# Fitting an antibody to a molybdopterin synthase sulfur carrier subunit

How does an antibody grip a surface that is part grease, part charge and part bare backbone? This site on the molybdopterin synthase sulfur carrier subunit from Thermoprotei has all three. Its strands carry leucines and phenylalanines alongside charged side chains, and its loops offer backbone groups for hydrogen bonding. A binder has to cover the oily parts without stranding the polar ones.

Target sequence: MKITILFFATLRDKFGKEKTVKLNRNSTRLIEVISKVDGLKEEIVEGGSIKKMYKILVNGINVEFLDKLDTLVRDGDEICIFPPAGGG

Starting antibody, heavy and light variable domains: VH: QVQLVQSGAEVKKPGASVKVSCRASGYSITDYAMSWVRQAPGQGLEWMGWILAEAGATDYSQKLQGRVTMTTDTSTNTVYMELRTLQSDDTAVYYCARDDRFGDGRDPDYGMDVWGQGTTVTVSS VL: DVVMTQSPLSLPVTLGQPASISCRSSQSLGERRARRARNWFQQGPGQSPRRLIYKASNRASGVPDRFSGSGSGTDFTLKISRVEAEDVGVYYCMQSSISTSTFGGGTKVEIK

Co-folded model of the target and the binder:
């Protein structure tokens, strides 16, 4: 499967505008996709949870309304990651 | 009732810039993205990009990348689109449209449900 | 980039007769995403566009039930079961990803 991760604001300086993750599976958990991008897990995850004030969307839906890092993702899904807004 | 009201018509010379405003009422611009779409005379709709005020995030069409900048002013509930280095083929009606691309807890429909009245920009020497 | 091919470009119809407009995407999004990402718009003469169909087949608020959307794979269709005088204008399909949106070239519907 092929998953696209889109980065916004200051995350673009570290990771660029997007990264593509390819996995030989039909579906996986969001945390597995995050773990495939060098430095990303350290940037947005702490203690097994999404760091405070970071926002992660799967196909436009905030994962706080889904299964958080355990959210299932599938081929062609788009993940958006936003850092904390303006010193928030 | 949700409404988008745009700034008035503009006449510009090649090489100039234009900044079009889009004032929203009936909702907060922090709750939705805003897309900009233009239409040259007798032509179809061309998507230009979107801005999400909540996150300060943008994406622009590849064609316009480097020439377009979108910004917001949440205190006036207004979105701006600036197009630089204007040429004659930038003559068009420019629309803002409320964009349901980021639903947060709401399932987004990836559509543009409310449109502004349009702003005519004419670029002529 | 995604290319949206819309046909026909011009569609003269008789009042009360059906009309059908086709759209083809150059890029498949997979069936689940394709359903969510497809929209139809109508633009009357001198007017701003308005949304007719979202999520492939849902009518927007205030849109008469004579309008319907359908499709699968890369192909999707807008149908008007019985054309009325107020239906004249240009119709656009659109397909979106999170990062971009792409309109079809438009179909001009006229009463003959």
């Amino acid at each position: 499967m092929k998953i696209t991760i889109l980065f916004f604001a200051t995350l673009r300086d570290k990771f660029g505008k997007e990264k593509t993750v390819k996995l030989n599976r039909n579906s996986t958990r969001l945390i597995e996709v995050i773990s495939k991008v060098d430095g990303l897990k350290e940037e947005i995850v702490e203690g097994g949870s999404i760091k405070k004030m970071y926002k992660i969307l799967v196909n436009g839906i905030n994962v706080e309304f889904l299964d958080k890092l355990d959210t299932l993702v599938r081929d062609g899904d788009e993940i958006c990651i936003f850092p904390p807004a303006g010193g928030g | 009732q949700v409404q988008l009201v745009q700034s008035g018509a503009e006449v510009k010379k090649p090489g100039a810039s234009v900044k079009v405003s889009c004032r929203a009422s009936g909702y907060s611009i922090t709750d939705y993205a805003m897309s900009w779409v233009r239409q040259a005379p007798g032509q179809g709709l061309e998507w230009m990009g979107w801005i999400l005020a909540e996150a300060g995030a943008t994406d622009y069409s590849q064609k316009l990348q480097g020439r377009v900048t979108m910004t917001t002013d949440t205190s006036t509930n207004t979105v701006y689109m600036e197009l630089r280095t204007l040429q004659s083929d930038d003559t068009a009606v420019y629309y803002c449209a409320r964009d349901d691309r980021f639903g947060d807890g709401r399932d987004p429909d990836y559509g543009m449900d409310v449109w502004g009245q349009g702003t005519t920009v004419t670029v002529s020497s | 980039d995604v290319v949206m091919t819309q046909s026909p470009l011009s569609l003269p119809v008789t009042l009360g007769q059906p009309a059908s407009i086709s759209c083809r995407s150059s890029q498949s999004l997979g069936e689940r995403r394709a359903r969510r990402a497809r929209n139809w718009f109508q633009q009357g003469p001198g007017q701003s566009p308005r949304r007719l169909i979202y999520k492939a087949s849902n009518r927007a608020s205030g849109v008469p039930d004579r309008f319907s959307g359908s499709g699968s794979g890369t192909d999707f269709t807008l149908k008007i079961s019985r054309v009325e005088a107020e239906d004249v204008g240009v119709y656009y399909c659109m397909q979106s990803s999170i990062s971009t949106s792409t309109f079809g070239g438009g179909t001009k519907v006229e009463i003959k």

Every structure and outcome here is computed from modelled interfaces, not measured. Numbering runs sequentially along each chain rather than following an antibody scheme. Antibody residues are labelled heavy or light, and unlabelled ones belong to the target. Each trial makes its swaps on the parent sequence, meaning the best design so far.

## Trial 1: Heavy 106 and light 97

The swaps are heavy arginine 106 to asparagine, in CDR-H3, and light serine 97 to glycine, in CDR-L3. The old side chains only graze the target, at Ile61 and Glu78 respectively.

With this variant, interaction with the target is predicted to be disfavoured, so the parent stays. Heavy Asn106 rests on Phe65, light Gly97 has no lasting contact, and light Arg36 finds the backbone of Asn59. However, heavy Gly103 loses its backbone hydrogen bond to Gly60, and heavy Asp104 loses its bonds to Asn62. Either swap may have unsettled the way CDR-H3 meets this target loop.

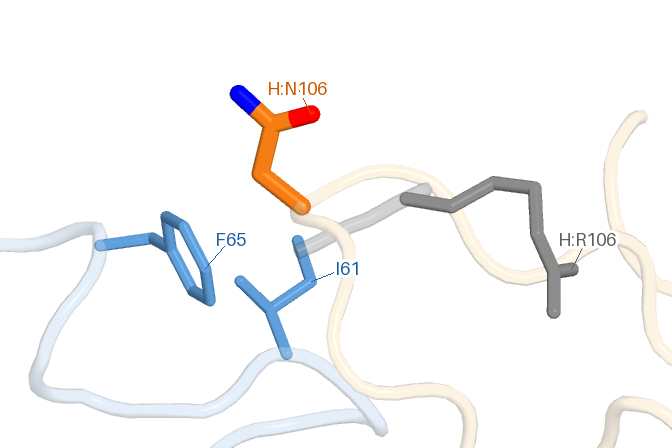
Heavy arginine 106 to asparagine near Ile61 and Phe65, with the old side chain in gray, the new one in orange and target residues in blue. In every panel, a dashed line is a polar contact in that particular model; the description keeps to bonds found in a majority of the models.

## Trial 2: Heavy 110 and light 98

This trial changes heavy tyrosine 110 to phenylalanine and light isoleucine 98 to valine. The tyrosine hydrogen-bonds to the backbone of Asn59, while the isoleucine lies against Leu6, Asn59, Glu78 and Cys80.

Put simply, the antibody is expected to stick about as tightly as before, and the parent is retained. Lacking a hydroxyl, heavy Phe110 only brushes Asn59 and Gly60. Light Val98 gives up Leu6 but makes a backbone hydrogen bond to Glu78, and heavy Asp104 loses its backbone bond to Asn62. The gain may offset the losses.

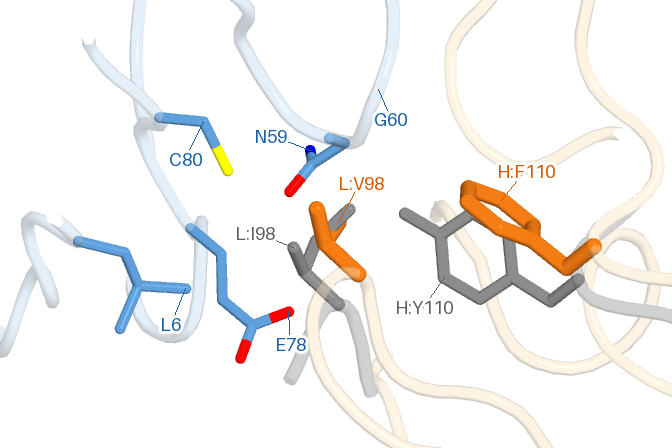
Light isoleucine 98 to valine and heavy tyrosine 110 to phenylalanine, with Leu6, Asn59, Gly60, Glu78 and Cys80.

## Trial 3: Heavy 105 and 106

Two CDR-H3 neighbours change: heavy glycine 105 to aspartate and heavy arginine 106 to tyrosine. They make only glancing contact, with Phe65 and Ile61 respectively.

Predicted target engagement falls far below that of the parent, which stands. The complex has no reliable modelled arrangement, so there are no new contacts to read. The loop might need glycine's flexibility or tolerate added negative charge poorly, but both ideas are guesses.

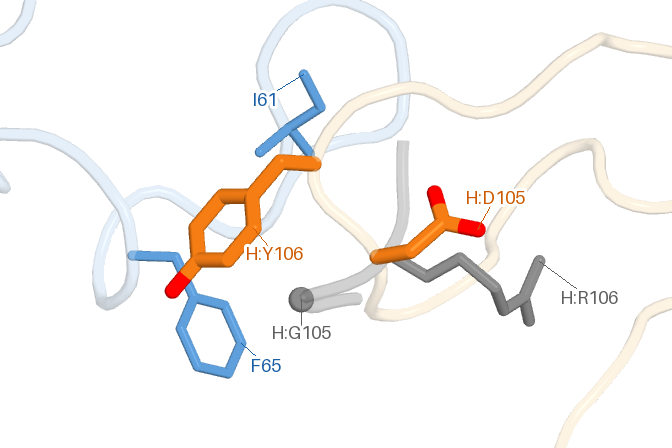
Heavy arginine 106 to tyrosine and glycine 105 to aspartate, with Ile61 and Phe65.

## Trial 4: Heavy 110 and light 99

Here the swaps are heavy tyrosine 110 to asparagine and light serine 99 to tyrosine. The old tyrosine bonds to the Asn59 backbone, and the serine just skims Leu6.

Carrying both, the antibody is predicted to be a weaker binder, and neither swap is kept. Light Tyr99 covers Leu6, Phe8 and Lys17 and hydrogen-bonds to the Lys17 backbone. Yet heavy Asn110 makes no persistent contact, light Ile98 slips off Glu78, and heavy Asp104 loses its backbone bond to Asn62. Asparagine is probably too short to stand in for tyrosine, though the new ring could also be shifting CDR-L3.

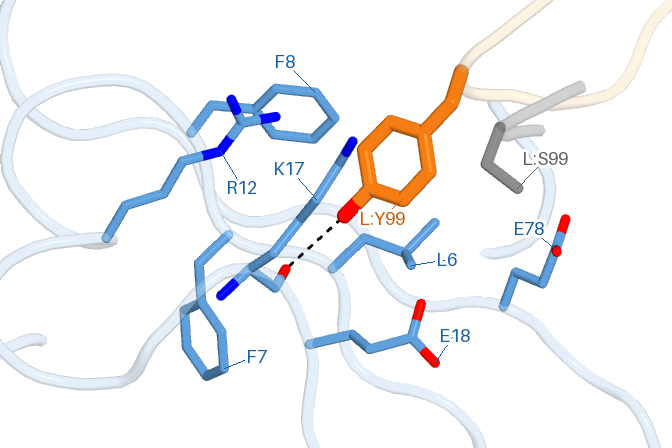
Light serine 99 to tyrosine, with Leu6, Phe7, Phe8, Arg12, Lys17, Glu18 and Glu78.

## Trial 5: Heavy 103 and light 97

This trial pairs heavy glycine 103 to serine with light serine 97 to valine. The glycine makes a backbone-to-backbone hydrogen bond with Gly60, and light Ser97 sits at the fringe of Glu78.

With these swaps introduced, predicted affinity rises sharply, and the variant becomes the parent sequence. Heavy Ser103 pairs its backbone with both Gly60 and Asn62, taking over the latter from heavy Asp104, which now leans on Phe65. Heavy Glu54 settles against Lys55, and light Arg36 bonds to the Gly76 backbone. Light Val97 still only grazes Glu78.

Serine is less flexible than glycine and may hold CDR-H3 in a shape that suits the target's backbone. Valine could equally be bracing CDR-L3, so neither earns sole credit.

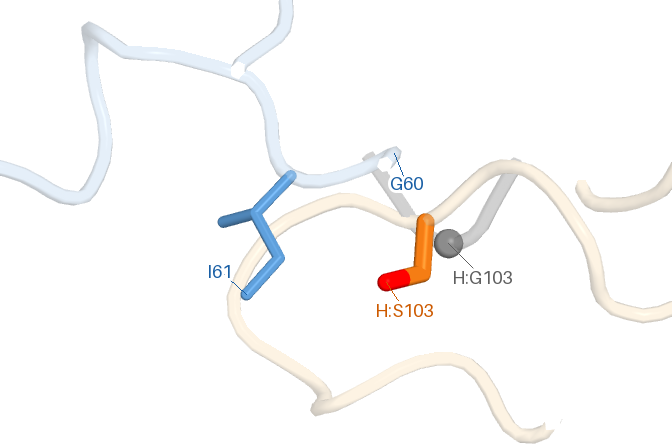
Heavy glycine 103 to serine, with Gly60 and Ile61.

## Trial 6: Heavy 110 and light 98 again

Heavy tyrosine 110 to phenylalanine and light isoleucine 98 to valine return on the new parent. Here the tyrosine both touches Asn59 and bonds to its backbone. The isoleucine contacts Leu6, Glu78 and Cys80, with a backbone hydrogen bond to Glu78.

Under these swaps, predicted affinity goes down, and the parent holds. Heavy Phe110 hardly reaches Asn59, while light Val98 keeps the old contacts and adds Asn59. Light Arg36 loses its Glu78 salt bridge and its Gly76 bond, although light Arg33 picks up Gly76. This parent already has the backbone bond gained in trial 2, so perhaps less is left to offset the missing hydroxyl.

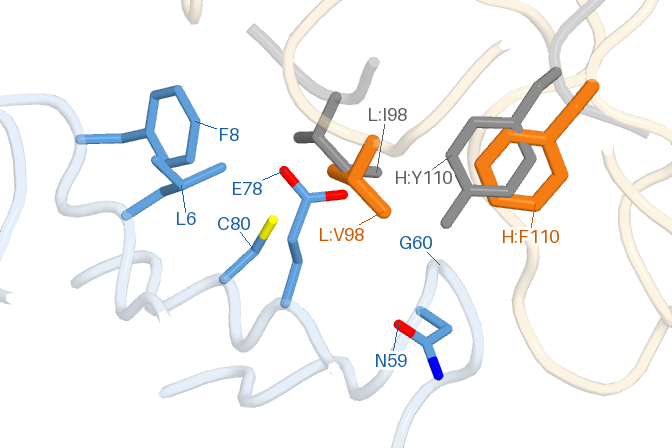
Light isoleucine 98 to valine and heavy tyrosine 110 to phenylalanine, with Leu6, Phe8, Asn59, Gly60, Glu78 and Cys80.

## Trial 7: Heavy 104

The lone swap is heavy aspartate 104 to threonine. The aspartate rests against Phe65, and in the starting model it also forms a salt bridge with Lys55.

Interaction with the target is computed to be less favourable, so aspartate stays. Heavy Thr104 keeps the Phe65 contact, but neighbouring heavy Ser103 loses its backbone bond to Asn62. Aspartate likely helps position the loop, and its charge suits the nearby lysine.

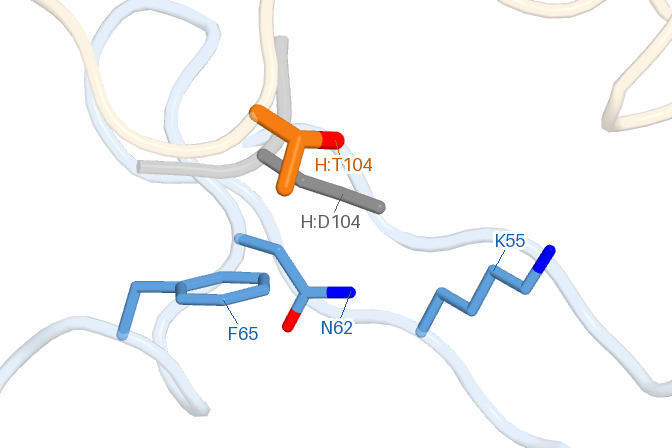
Heavy aspartate 104 to threonine, with Lys55, Asn62 and Phe65.

## Trial 8: Heavy 59 and light 33

The swaps are heavy aspartate 59 to glutamate, in CDR-H2, and light arginine 33 to tyrosine, in CDR-L1. The aspartate forms salt bridges with Arg12 and Lys17, and the arginine lies along Glu78 and pairs with its charge.

In short, the antibody is predicted to stick much less tightly, and both swaps are dropped. Heavy Glu59 preserves the salt bridges and adds Phe8. Light Tyr33 touches Asn59 and offers Glu78 only a hydrogen bond, while light Arg36 lets go of Glu78 and Gly76. Lost charge pairing at Glu78 is the likelier cause, though the longer heavy-chain acid is not tested alone.

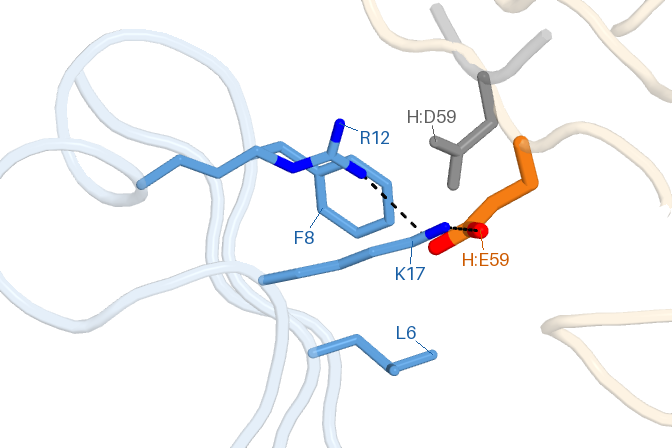
Heavy aspartate 59 to glutamate, with Leu6, Phe8, Arg12 and Lys17.

## Trial 9: Heavy 102 and light 32

Next come heavy phenylalanine 102 to leucine and light arginine 32 to histidine. The phenylalanine covers Leu57 and Phe82. The arginine salt-bridges Asp77 and bonds to the Asp75 backbone, but sits near the like-charged Arg74.

Modelled engagement is greatly reduced, leaving the parent in place. Heavy Leu102 touches only Leu57, and heavy Leu52 also comes off Phe82. Light His32 rests on Arg74 without either of the old polar bonds. Easing the repulsion, even with new contacts to Arg12 and Asn59 elsewhere, apparently cannot repay uncovering Phe82 and abandoning Asp77.

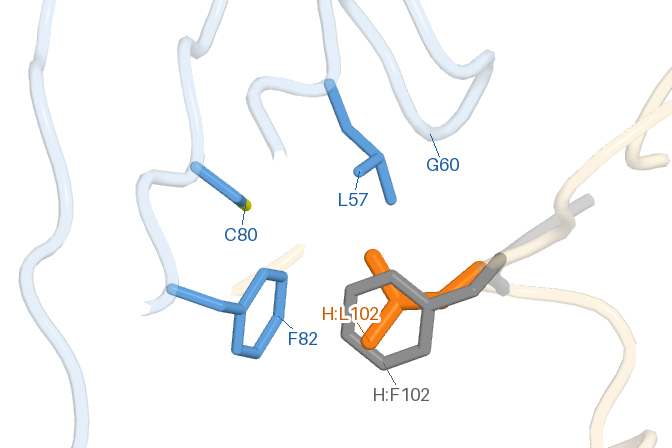
Heavy phenylalanine 102 to leucine, with Leu57, Gly60, Cys80 and Phe82.

## Trial 10: Light 98

Light isoleucine 98 to leucine moves a branch without changing size. The isoleucine contacts Leu6, Glu78 and Cys80 and bonds to Glu78 through its backbone.

Carrying leucine, the antibody is predicted to be a stronger binder, and this becomes the parent. Light Leu98 trades Leu6 for Asn59 and Gly60 while keeping the rest. Branching farther from the backbone probably fits this patch more comfortably.

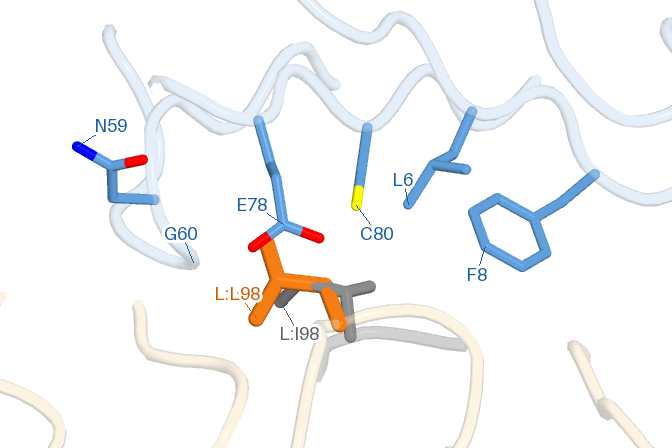
Light isoleucine 98 to leucine, with Leu6, Phe8, Asn59, Gly60, Glu78 and Cys80.

## Trial 11: Heavy 52 and light 58

This trial combines heavy leucine 52 to tryptophan with light asparagine 58 to threonine. The leucine, in CDR-H2, touches Phe82. The asparagine, in CDR-L2, has no regular target contact.

With both introduced, computed affinity rises, and both enter the parent. Heavy Trp52 spans Lys55, Leu57 and Phe82, while light Thr58 stays out of the interface. The broad indole ring is the plausible contributor, since it can cover oily side chains and lysine's hydrocarbon stem together, but no trial isolates this swap.

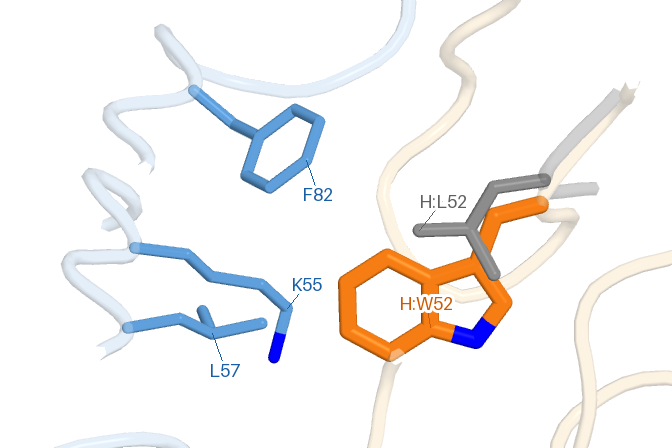
Heavy leucine 52 to tryptophan, with Lys55, Leu57 and Phe82.

## Trial 12: Light 97 and 99

The swaps flank light Leu98: light valine 97 to methionine and light serine 99 to isoleucine. The valine brushes Glu78, and the serine now lies against Leu6.

Under this pair, expected affinity goes down, so the parent is unchanged. The larger side chains reach nothing new, and light Leu98 loses its backbone bond to Glu78. The added bulk may nudge the loop out of position.

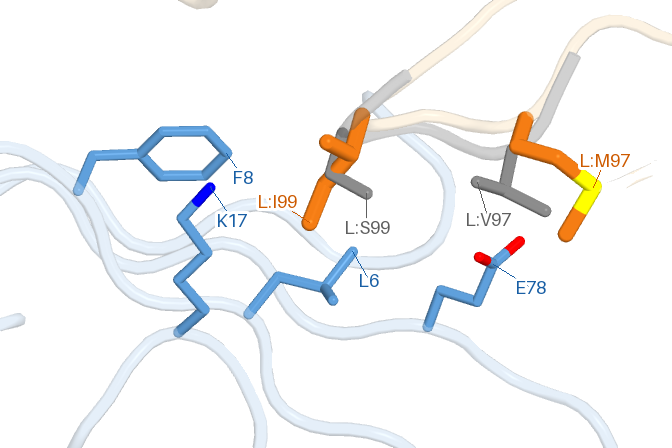
Light serine 99 to isoleucine and valine 97 to methionine, with Leu6, Phe8, Lys17 and Glu78.

## Trial 13: Light 98 again

The only change is light leucine 98 to valine. The leucine sits against Asn59, Glu78 and Cys80, with its backbone bonded to Glu78.

With valine, interaction is predicted to be strongly disfavoured, and leucine stays. Light Val98 has the same partners, so its own contacts do not explain the drop. In CDR-L1, however, light Arg32 loses Asp75 and light Arg36 loses Gly76 and Glu78, while light Arg33 moves onto Gly76. The shorter side chain may alter how the light chain seats. Trial 6 shows a similar shift, but trial 2 does not, so context seems to matter.

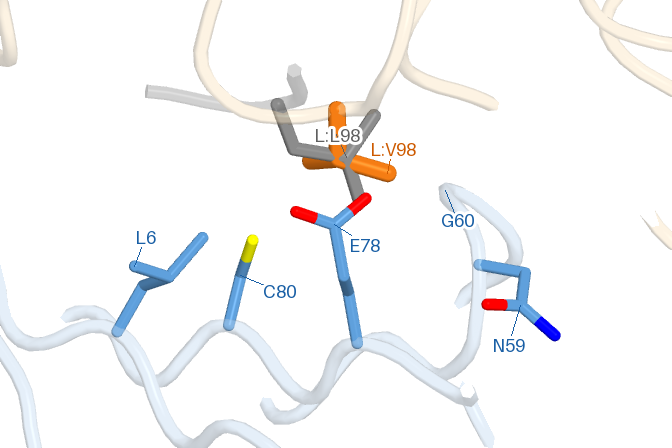
Light leucine 98 to valine, with Leu6, Asn59, Gly60, Glu78 and Cys80.

## Trial 14: Heavy 52 and 108

The swaps are heavy tryptophan 52 to phenylalanine and heavy proline 108 to tyrosine. The tryptophan covers Lys55, Leu57 and Phe82, and the proline rests on Gly60 and Ile61.

Put plainly, the antibody is expected to stick far less tightly, and the parent remains. Heavy Phe52 reaches only Phe82. Heavy Tyr108 keeps proline's contacts and bonds to the Asn59 backbone, but heavy Tyr110 loses Asn59 and heavy Ser103 loses Asn62. The new tyrosine seems to displace an existing partner, and both the smaller ring at heavy 52 and the loss of proline's rigidity could add to the cost.

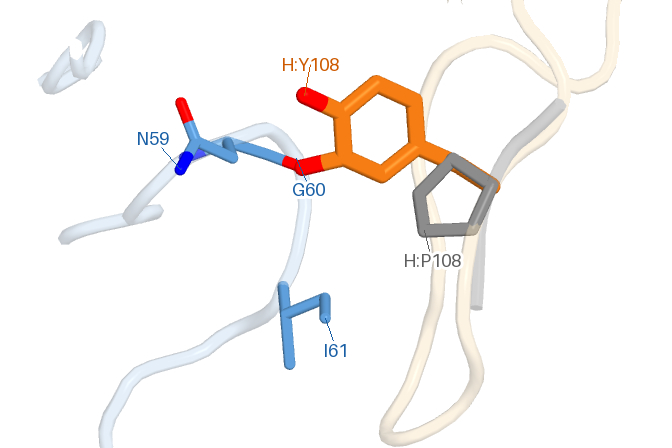
Heavy proline 108 to tyrosine, with Asn59, Gly60 and Ile61.

## Trial 15: Heavy 103 and 104

This trial changes heavy serine 103 to leucine and heavy aspartate 104 to tryptophan. The serine pairs with the backbone of Gly60 and Asn62. The aspartate salt-bridges Lys55, hydrogen-bonds to Asn62 and touches Phe65.

Predicted engagement is sharply reduced, and the swaps are discarded. Heavy Leu103 holds only Gly60, heavy Trp104 keeps only Phe65, and heavy Trp52 comes off Lys55. Bulky, oily residues seem poor substitutes for this polar network, consistent with the cost of removing aspartate in trial 7.

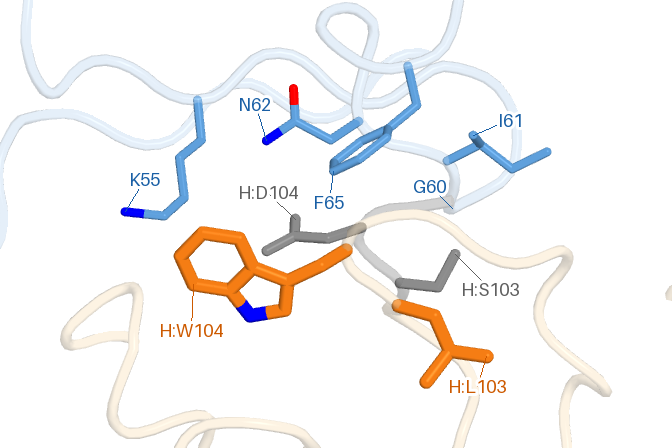
Heavy aspartate 104 to tryptophan and serine 103 to leucine, with Lys55, Gly60, Ile61, Asn62 and Phe65.

## What this target wants

The best design comes from trial 11. It carries heavy Trp52 and Ser103 with light Thr58, Val97 and Leu98. Its modelled interface is confident, and it is predicted to bind far better than the starting antibody.

Final sequence: VH: QVQLVQSGAEVKKPGASVKVSCRASGYSITDYAMSWVRQAPGQGLEWMGWIWAEAGATDYSQKLQGRVTMTTDTSTNTVYMELRTLQSDDTAVYYCARDDRFSDGRDPDYGMDVWGQGTTVTVSS VL: DVVMTQSPLSLPVTLGQPASISCRSSQSLGERRARRARNWFQQGPGQSPRRLIYKASTRASGVPDRFSGSGSGTDFTLKISRVEAEDVGVYYCMQSVLSTSTFGGGTKVEIK

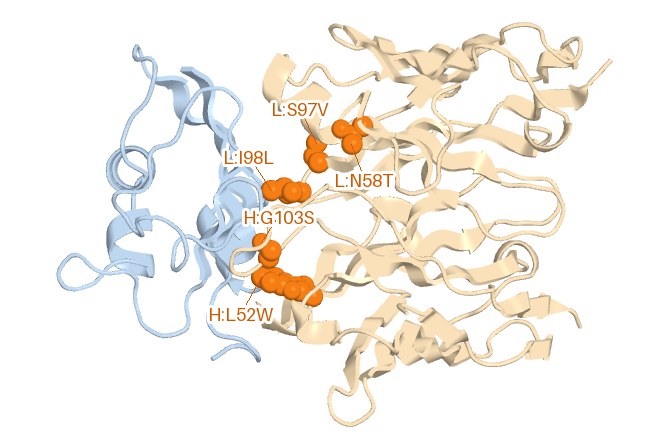
The final complex, with the target in pale blue, the antibody in pale orange and side chains that differ from the start as orange spheres.

The predictions favour aromatic cover over the target's Phe8, Leu57 and Phe82, supplied by heavy Trp50, Trp52 and Phe102. Beside Cys80 they favour leucine at light 98 over isoleucine or valine.

Along the loop from Asn59 to Asn62, they favour backbone hydrogen bonding. The best design has a small serine at heavy 103, proline at heavy 108 and a tyrosine hydroxyl reaching in from heavy 110. Charges are matched around these patches: heavy Glu54 and Asp104 face Lys55, heavy Asp59 faces Arg12, and light Arg32, Arg33 and Arg36 meet Asp77 and Glu78.

Though many swaps are tested only in pairs, the predictions argue against shrinking the aromatics over Phe82, removing those charges, or crowding heavy 103 to 108 and the flanks of light 98. Above all, they disfavour buying a new contact at the cost of an established hydrogen bond or salt bridge.